# An antibody Fv against a Pseudomonadota phospholipase D

Target, phospholipase D (possibly a single domain): MFKKGNVKVYFNSTSILKALVRNIRSSERCYGCIAWVTHPKILDEMENTPTELIMTKHKANRWKRRIKVKFMGSGRGKKKVLMHHKFCVGFRGKTPAWVATGSFNFTKSAVRHHENCMFIEDPDIAEAFYEEFCRLKRI

Starting Fv: VH: EVQLQQSGPDLVKPGASVKISCKTSGYTFTSHIMHWVKQSHGKSLEWIGGIYAYNGDASYNQKFKDKATMTVDKSSSTGYMELRSLTSEDSAVYYCTRLSFDAEFGIVFDYWGQGTLVTVSS VL: DIQMTQTTSSLSASLGDRVTITCSASQGIGKRLNWYQQKPDGTVKLLIYYASELASGVPSRFSGSGSGTDYSLTISNLEPEDIATYYCQQVQNYPWTFGGGTKLEIK

Predicted structure:
């Protein structure tokens, strides 16, 4: 883990998973745009923390958990438009306070891959990502 | 090293207002939410609300939204809570406390002020 | 609002005893439950967070457990400094609420 000011950078997928669980746990609510969310430890924590997700329309994402979900994806073949973000925003009070973003899908397979994830504790940056979540929610 | 120092006790008349201060040291004031908690004699603790020193955003327990106003002064690292239109039901000890943002600890009040006794008498 | 209930308001025990204090929620709170100690002088200290995690500097004789609606705080090997009132708190939903407290006295 590399730290500079309010930014933590992870290249170890097991450490990314632990950091995601801890940051979600420490948030009053979370909002995520993540293409695949299937890891049971992440889903368990997102059930305990009020969470909304926008995910890729795919059968792997069709679990039965008490988490508010919207599926996205449009078009066919070469014109297919994927929801391909991998970010999660956490709130402290009324303020979006942190964002996690990188290559890491929220899956068991991602724990075995070479991935990166940044955790940015900056309310202005976190708000920019929250605004992107809100934009996608309206589509 | 983290300290929350509250103003001293107040004896006030019904209908008046009181403003309690909570001066902080040993941490970055603007990176935390300050919360306020009421404890009436012989009763449990009640959450009043919290204010984010970063931007002044406040959340109130609905029970206290017409009673309490929280503010912050970044330059002095001090939070304030004003209680208005005081009645005997407002006689209590009031605590300020810090909300932790350490991801490892979750949502907790990790440091508390010493409490401020407010007594409302005719 | 989520109501937190500590059915035992007062408890007497001997030094060295194992003491269990319970706390129940009116609905599931996802382990978002904290325990606080209030000394007779009014000083408040965090003991346990997230139902079972020990706060920094808290003796290992304190432990927490529970899930869903039912939670407990256990003090093993009771010591004189443990004379206090113990409060649970849920932080799942606003308004955040506390239990009524359990006052612990040493015989």
């Amino acid at each position: 883990m590399f730290k500079k000011g309010n930014v933590k950078v992870y290249f170890n997928s097991t450490s990314i998973l632990k950091a995601l669980v801890r940051n979600i746990r420490s948030s009053e609510r979370c909002y995520g745009c993540i293409a695949w969310v299937t890891h049971p430890k992440i889903l368990d924590e997102m059930e305990n923390t009020p969470t909304e997700l926008i995910m890729t329309k795919h059968k792997a994402n069709r679990w039965k958990r008490r988490i508010k979900v919207k599926f996205m994806g449009s078009g066919r073949g070469k014109k297919k438009v994927l929801m391909h973000h991998k970010f999660c925003v956490g709130f402290r009070g009324k303020t979006p306070a942190w964002v996690a973003t990188g290559s890491f899908n929220f899956t068991k397979s991602a724990v075995r891959h070479h991935e990166n994830c940044m955790f940015i504790e900056d309310p202005d940056i976190a708000e920019a990502f929250y605004e992107e979540f809100c934009r996608l929610k309206r589509i | 090293e983290v300290q929350l120092q509250q103003s001293g006790p107040d004896l006030v008349k019904p209908g008046a207002s009181v403003k309690i201060s909570c001066k902080t040291s040993g941490y970055t004031f603007t990176s935390h939410i300050m919360h306020w908690v009421k404890q009436s004699h012989g009763k449990s603790l009640e959450w009043i609300g919290g204010i984010y020193a970063y931007n002044g955003d406040a959340s109130y327990n609905q029970k206290f939204k017409d009673k309490a106003t929280m503010t912050v002064d970044k330059s002095s690292s001090t939070g304030y809570m004003e209680l208005r239109s005081l009645t005997s039901e407002d006689s209590a000890v009031y605590y300020c406390t810090r909300l932790s943002f350490d991801a490892e600890f979750g949502i907790v009040f990790d440091y508390w002020g010493q409490g401020t006794l407010v007594t409302v008498s005719s | 609002d989520i109501q937190m209930t500590q059915t035992t308001s007062s408890l007497s025990a001997s030094l060295g005893d194992r003491v269990t204090i319970t706390c129940s929620a009116s609905q599931g709170i996802g382990k978002r439950l904290n325990w606080y100690q209030q000394k007779p002088d009014g000083t408040v200290k965090l003991l346990i967070y997230y139902a079972s995690e020990l706060a920094s500097g808290v003796p290992s004789r304190f432990s927490g457990s529970g899930s869903g609606t039912d939670y407990s705080l256990t003090i093993s090997n009771l010591e004189p400094e443990d004379i206090a009132t113990y409060y649970c708190q849920q932080v799942q939903n606003y308004p955040w609420t506390f239990g009524g407290g359990t006052k612990l006295e040493i015989k």

## The site

The site combined a helical stretch, Arg22 to Ser26, with strand residues Glu28, Arg92 and Thr95. At the start, the heavy chain (HC) touched Arg22, Arg92, Lys94, Thr95 and Pro123, while the light chain (LC) met Arg25, Glu45, Asn48 and Thr49. Both reached Glu28.

Binder residues are labelled HC or LC and numbered sequentially along each chain; unlabelled residues belong to the target. All complexes were modelled, so structures and binding outcomes are predictions, not measurements. Each variant was compared with the parent, the best design up to that point.

## CDR-H3 and the Arg92 region

HC F101S + I107R replaced a phenylalanine resting on Arg92 and an isoleucine against Ser26 and Glu28. Predicted affinity was essentially unchanged, and the parent stayed. HC Ser101 hydrogen-bonded to Arg92 through its backbone, and HC Arg107 to the Ser27 backbone. Gains and losses elsewhere may have cancelled.

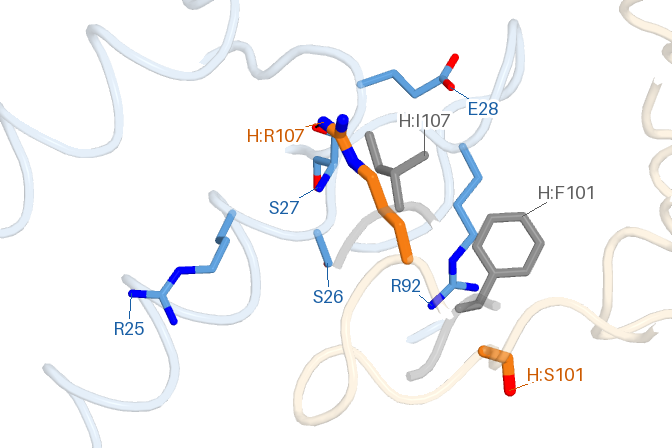
HC F101S + I107R near target Ser26, Ser27, Glu28 and Arg92, with old side chains gray, new ones orange and target residues blue. Each close-up shows one of several predicted models, with close polar atoms joined by dashes; the text counts only contacts that most of the models share.

HC E104P removed a glutamate that formed a salt bridge with Arg22. Computed binding went down. Proline still lay against Arg22, but HC Ala103 lost Asn23. In this loop, the new packing apparently could not replace the charge pair.

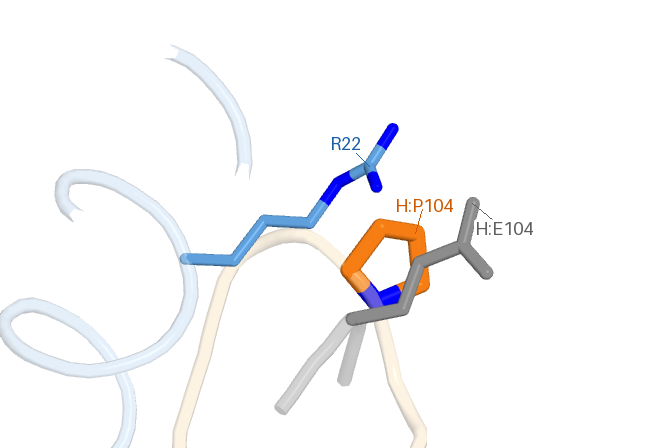
HC E104P beside target Arg22.

HC F101L exchanged the ring on Arg92 for a branched aliphatic group. This variant was expected to be a much weaker binder. It could not be placed reliably, leaving the cause open, but hydrophobicity alone seemed insufficient here.

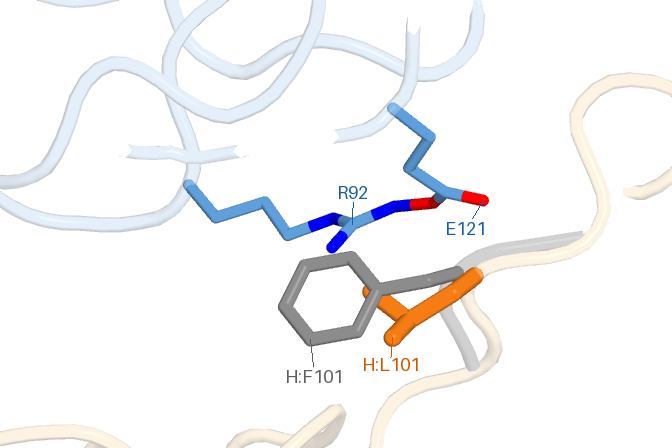
HC F101L with target Arg92 and Glu121.

HC I33H + LC G30N changed a CDR-H1 isoleucine against Arg92 and a CDR-L1 glycine that grazed Asn48. Predicted affinity increased, making this the parent. HC His33 kept the packing and added a hydrogen bond to the Arg92 backbone, while LC Asn30 settled against Asn48. Either or both could have helped.

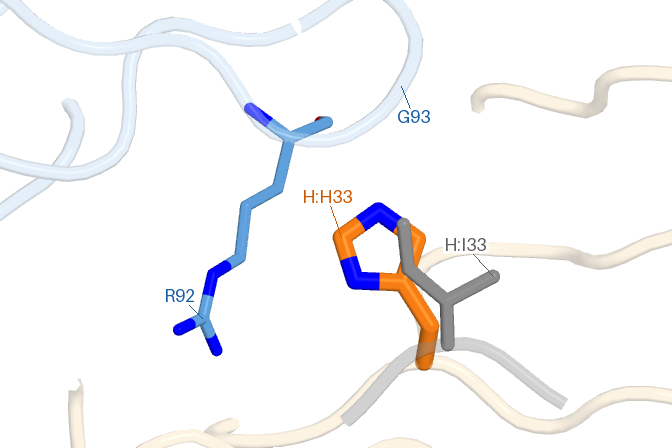
HC I33H beside target Arg92 and Gly93.

## The CDR-L1 and CDR-H2 flanks

HC D102N + LC R32Y altered an aspartate at the fringe of Lys8 and Arg92, and an arginine hydrogen-bonded to Thr49 and the Arg25 backbone. The variant came out far behind in the prediction, with no dependable pose. Tyrosine probably could not reproduce arginine's flexible reach and hydrogen bonding, though neutralizing the aspartate may also have mattered.

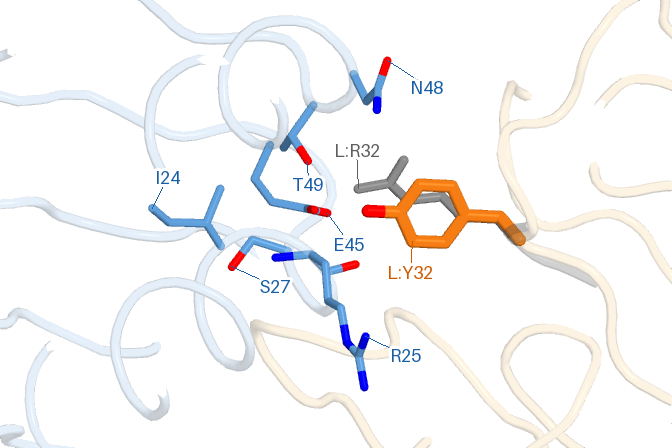
LC R32Y on the parent's pose, near target Arg25, Glu45 and Thr49.

HC D57V + LC Q92L replaced an aspartate that touched Lys94 and hydrogen-bonded to Thr95, and a glutamine bonded to the Asn48 backbone. Computed binding fell sharply, and the binding mode was uncertain. Neither hydrophobic replacement could make those side-chain hydrogen bonds, a plausible cause.

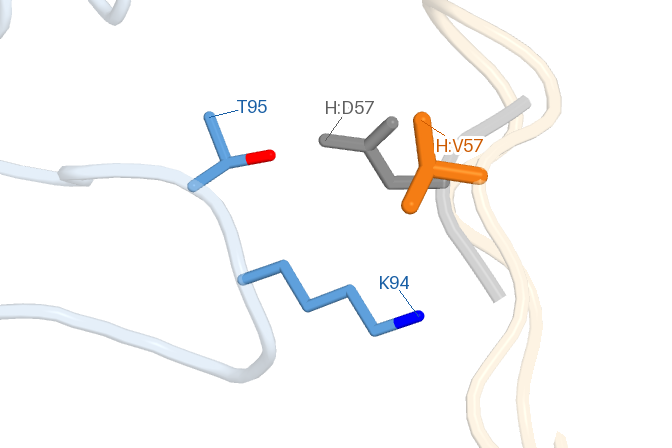
HC D57V on the parent's pose, with target Lys94 and Thr95.

HC N55G + F101Y removed an asparagine hydrogen-bonded to Thr95 and added a hydroxyl to the phenylalanine, which now touched Glu121 and made a backbone hydrogen bond to Arg92. Predicted affinity decreased greatly. HC Tyr101 gained hydrogen bonds to Glu28 and the Gly93 backbone, but HC Gly55 made no lasting contact and HC Tyr54 lost its bond to Asp124. Loosening CDR-H2 may have outweighed the gains.

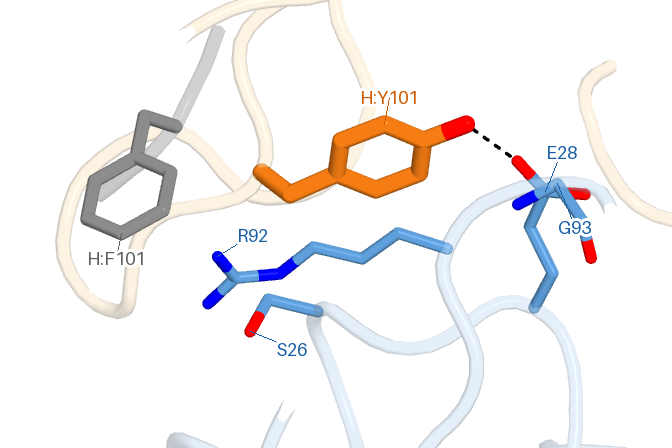
HC F101Y near target Glu28, Arg92 and Gly93, with the parent laid onto the variant's pose.

HC Y52I replaced the CDR-H2 tyrosine lying across Thr95 and Pro123. A much weaker binder was predicted, and no convincing complex emerged. The broad ring probably covered these residues in a way isoleucine could not.

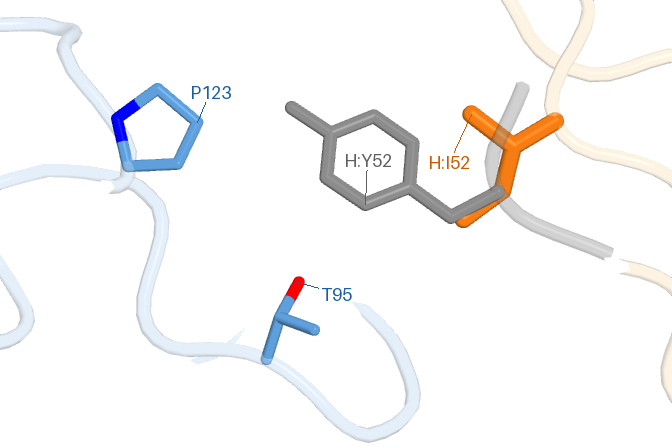
HC Y52I with target Thr95 and Pro123.

## CDR-H3 and the light-chain face

HC F101N put a small amide in place of the ring against Glu121. The variant came out far ahead in the prediction and became the parent. HC Asn101 kept the backbone bond to Arg92 and gave up the Glu121 packing, so contacts did not explain the gain. A compact polar group may have suited these charged surroundings better than phenylalanine or leucine.

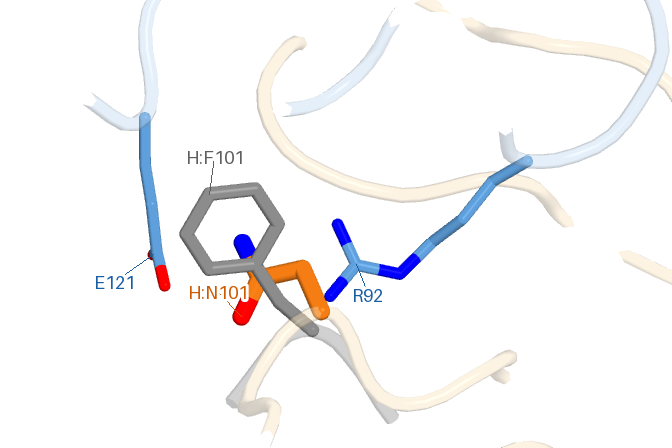
HC F101N between target Arg92 and Glu121.

HC N101W + LC Y50E enlarged that asparagine and replaced a CDR-L2 tyrosine resting on Arg25. Computed binding dropped steeply. HC Trp101 spread over Glu28, Arg92 and Gly93, and LC Glu50 formed a salt bridge with Arg25. However, HC His33 lost Arg92, HC Glu104 lost its Arg22 salt bridge, and LC Arg32 approached the like-charged Arg25. The new contacts seemed to come at the expense of established ones.

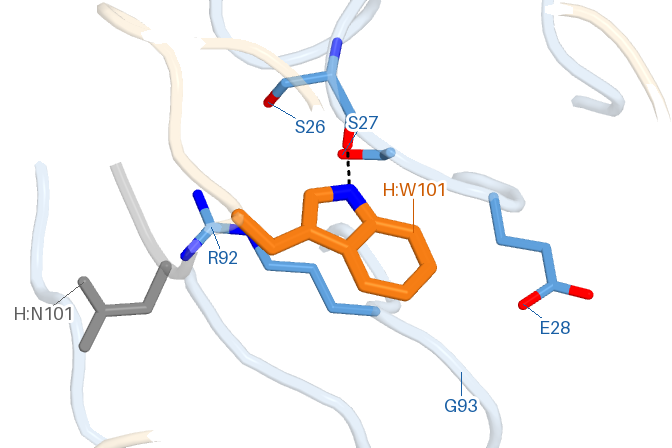
HC N101W among target Ser26, Glu28, Arg92 and Gly93.

HC N101H + G106R changed the asparagine backbone-bonded to Arg92 and a glycine just brushing Ser26. Predicted affinity decreased markedly, without a trustworthy pose. Both replacements were larger and may have crowded CDR-H3.

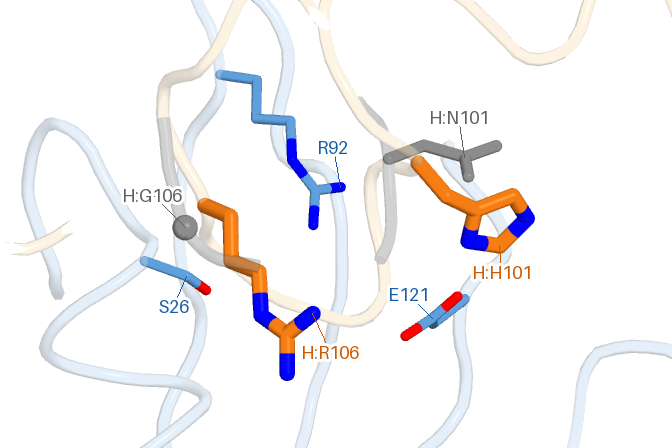
HC N101H + G106R on the parent's pose, near target Ser26, Arg92 and Glu121.

LC N30H + W96Y exchanged an asparagine against Asn48 and a CDR-L3 tryptophan against Glu28. The prediction was about level, so the parent was retained. LC His30 hydrogen-bonded to Asn48 and LC Tyr96 to Glu28, but HC Asn101 lost its Arg92 bond and HC Ile107 left Glu28, perhaps offsetting them.

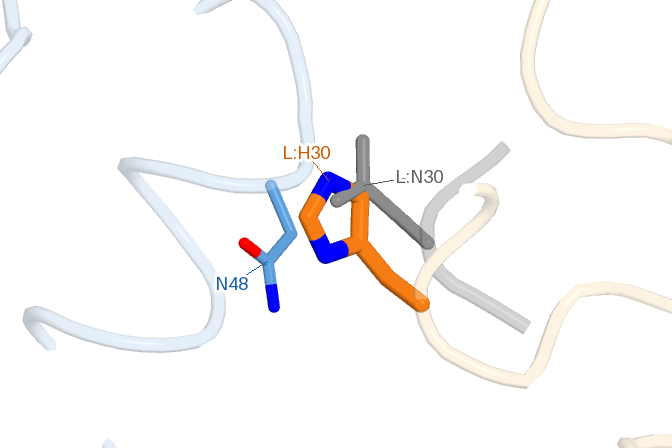
LC N30H beside target Asn48.

HC I107W + LC Y50Q replaced the isoleucine on Ser26 and Glu28 and the tyrosine on Arg25. The variant was expected to bind far more weakly, and its placement was unresolved. Tryptophan may have been too wide, or Arg25 may have needed the tyrosine ring.

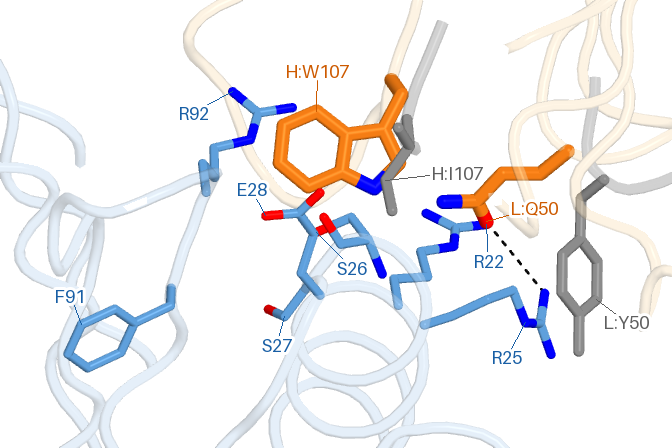
HC I107W + LC Y50Q around target Arg25, Ser26 and Glu28.

## CDR-H2 and the tip of CDR-H3

HC Y54S + D57E shortened a tyrosine that covered Pro123 and hydrogen-bonded to Asp124, and lengthened the aspartate bonded to Thr95. Computed binding went down substantially. HC Ser54 had no persistent contact, HC Glu57 only skimmed Lys94 and Thr95, and HC Asn55 also lost Thr95. This patch appeared sensitive to side-chain reach.

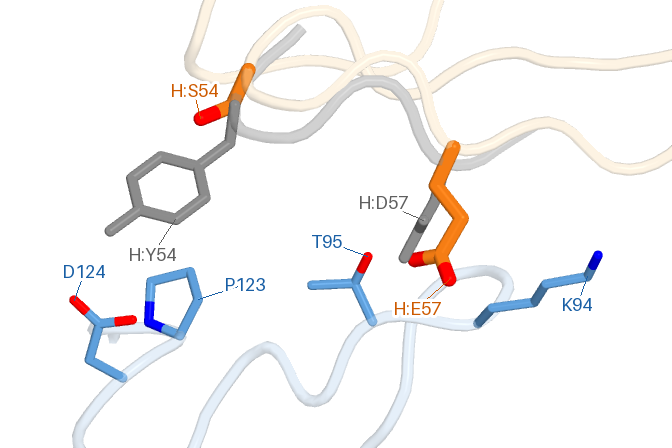
HC Y54S + D57E with target Lys94, Thr95, Pro123 and Asp124.

HC E104P + F105G replaced the glutamate paired with Arg22 and a phenylalanine that had no regular target contact. The pair came out ahead in the prediction and was carried forward. HC Pro104 scarcely touched Ser26, but the HC Gly105 backbone hydrogen-bonded to it. HC Asp102 gained a salt bridge with Lys8 and a backbone bond to Glu121, and HC Leu99 met Arg92, although HC Asn101 lost its bond there. Proline alone had lowered predicted affinity in an earlier parent, so the neighboring glycine, or the intervening mutations, may have let the loop adopt a better shape.

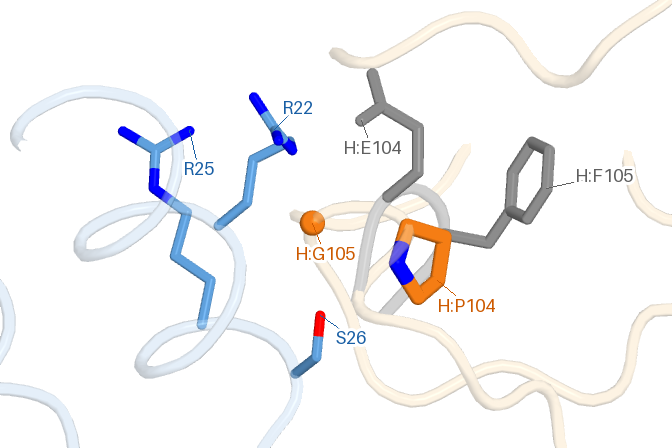
HC E104P + F105G near target Arg22, Arg25 and Ser26.

HC G105V + LC Y94P changed the glycine bonded to Ser26 and a CDR-L3 tyrosine that packed against and hydrogen-bonded to Glu28. Predicted affinity fell heavily, with no well-defined complex. Valine may have restricted the turn, while proline could not supply tyrosine's hydroxyl.

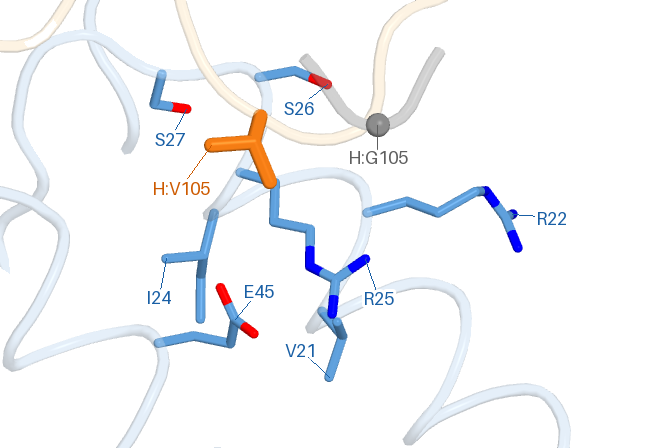
HC G105V on the parent's pose, near target Arg22, Arg25 and Ser26.

## The whole interface

The best design carried HC I33H + F101N + E104P + F105G and LC G30N. Its interface was modelled with confidence, and it was expected to be a much stronger binder than the starting Fv.

Final Fv: VH: EVQLQQSGPDLVKPGASVKISCKTSGYTFTSHHMHWVKQSHGKSLEWIGGIYAYNGDASYNQKFKDKATMTVDKSSSTGYMELRSLTSEDSAVYYCTRLSNDAPGGIVFDYWGQGTLVTVSS VL: DIQMTQTTSSLSASLGDRVTITCSASQGINKRLNWYQQKPDGTVKLLIYYASELASGVPSRFSGSGSGTDYSLTISNLEPEDIATYYCQQVQNYPWTFGGGTKLEIK

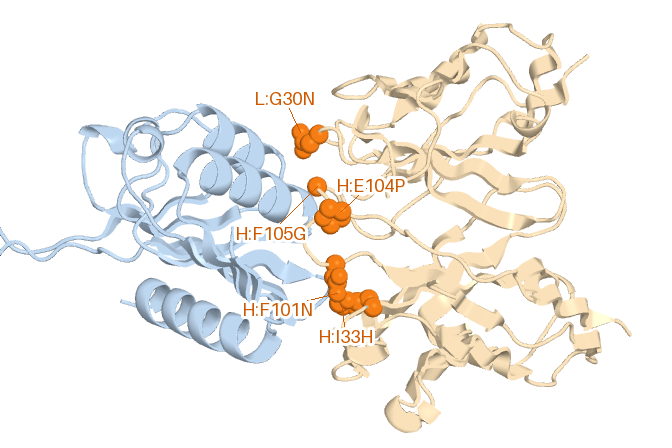
The final complex, with the target pale blue, the binder pale orange and side chains that differ from the start as orange spheres.

The predictions favored a compact CDR-H3: asparagine at HC 101, aspartate at HC 102 pairing with Lys3 and Lys8, and proline at HC 104 followed by glycines whose backbones bonded to Ser26. HC Ile107 covered Ser26 to Glu28, and HC His33 gave Arg92 both packing and a hydrogen bond.

In CDR-H2, they favored aromatic rings at HC 52 and 54 over Thr95 and Pro123, with short polar side chains at HC 55 and 57 bonding to Thr95. The light chain contributed Asn30 at target Asn48, Arg32 at target Thr49 and nearby backbone, Tyr50 and Glu53 at target Arg25, and Tyr94 and Trp96 at target Glu28.

The clearest mutations to avoid were HC F101L and Y52I, each tested alone, along with HC E104P unaccompanied in the starting loop. Paired mutations also argued, less directly, against bulky additions to CDR-H3 and against stripping hydrogen-bonding groups from either flank.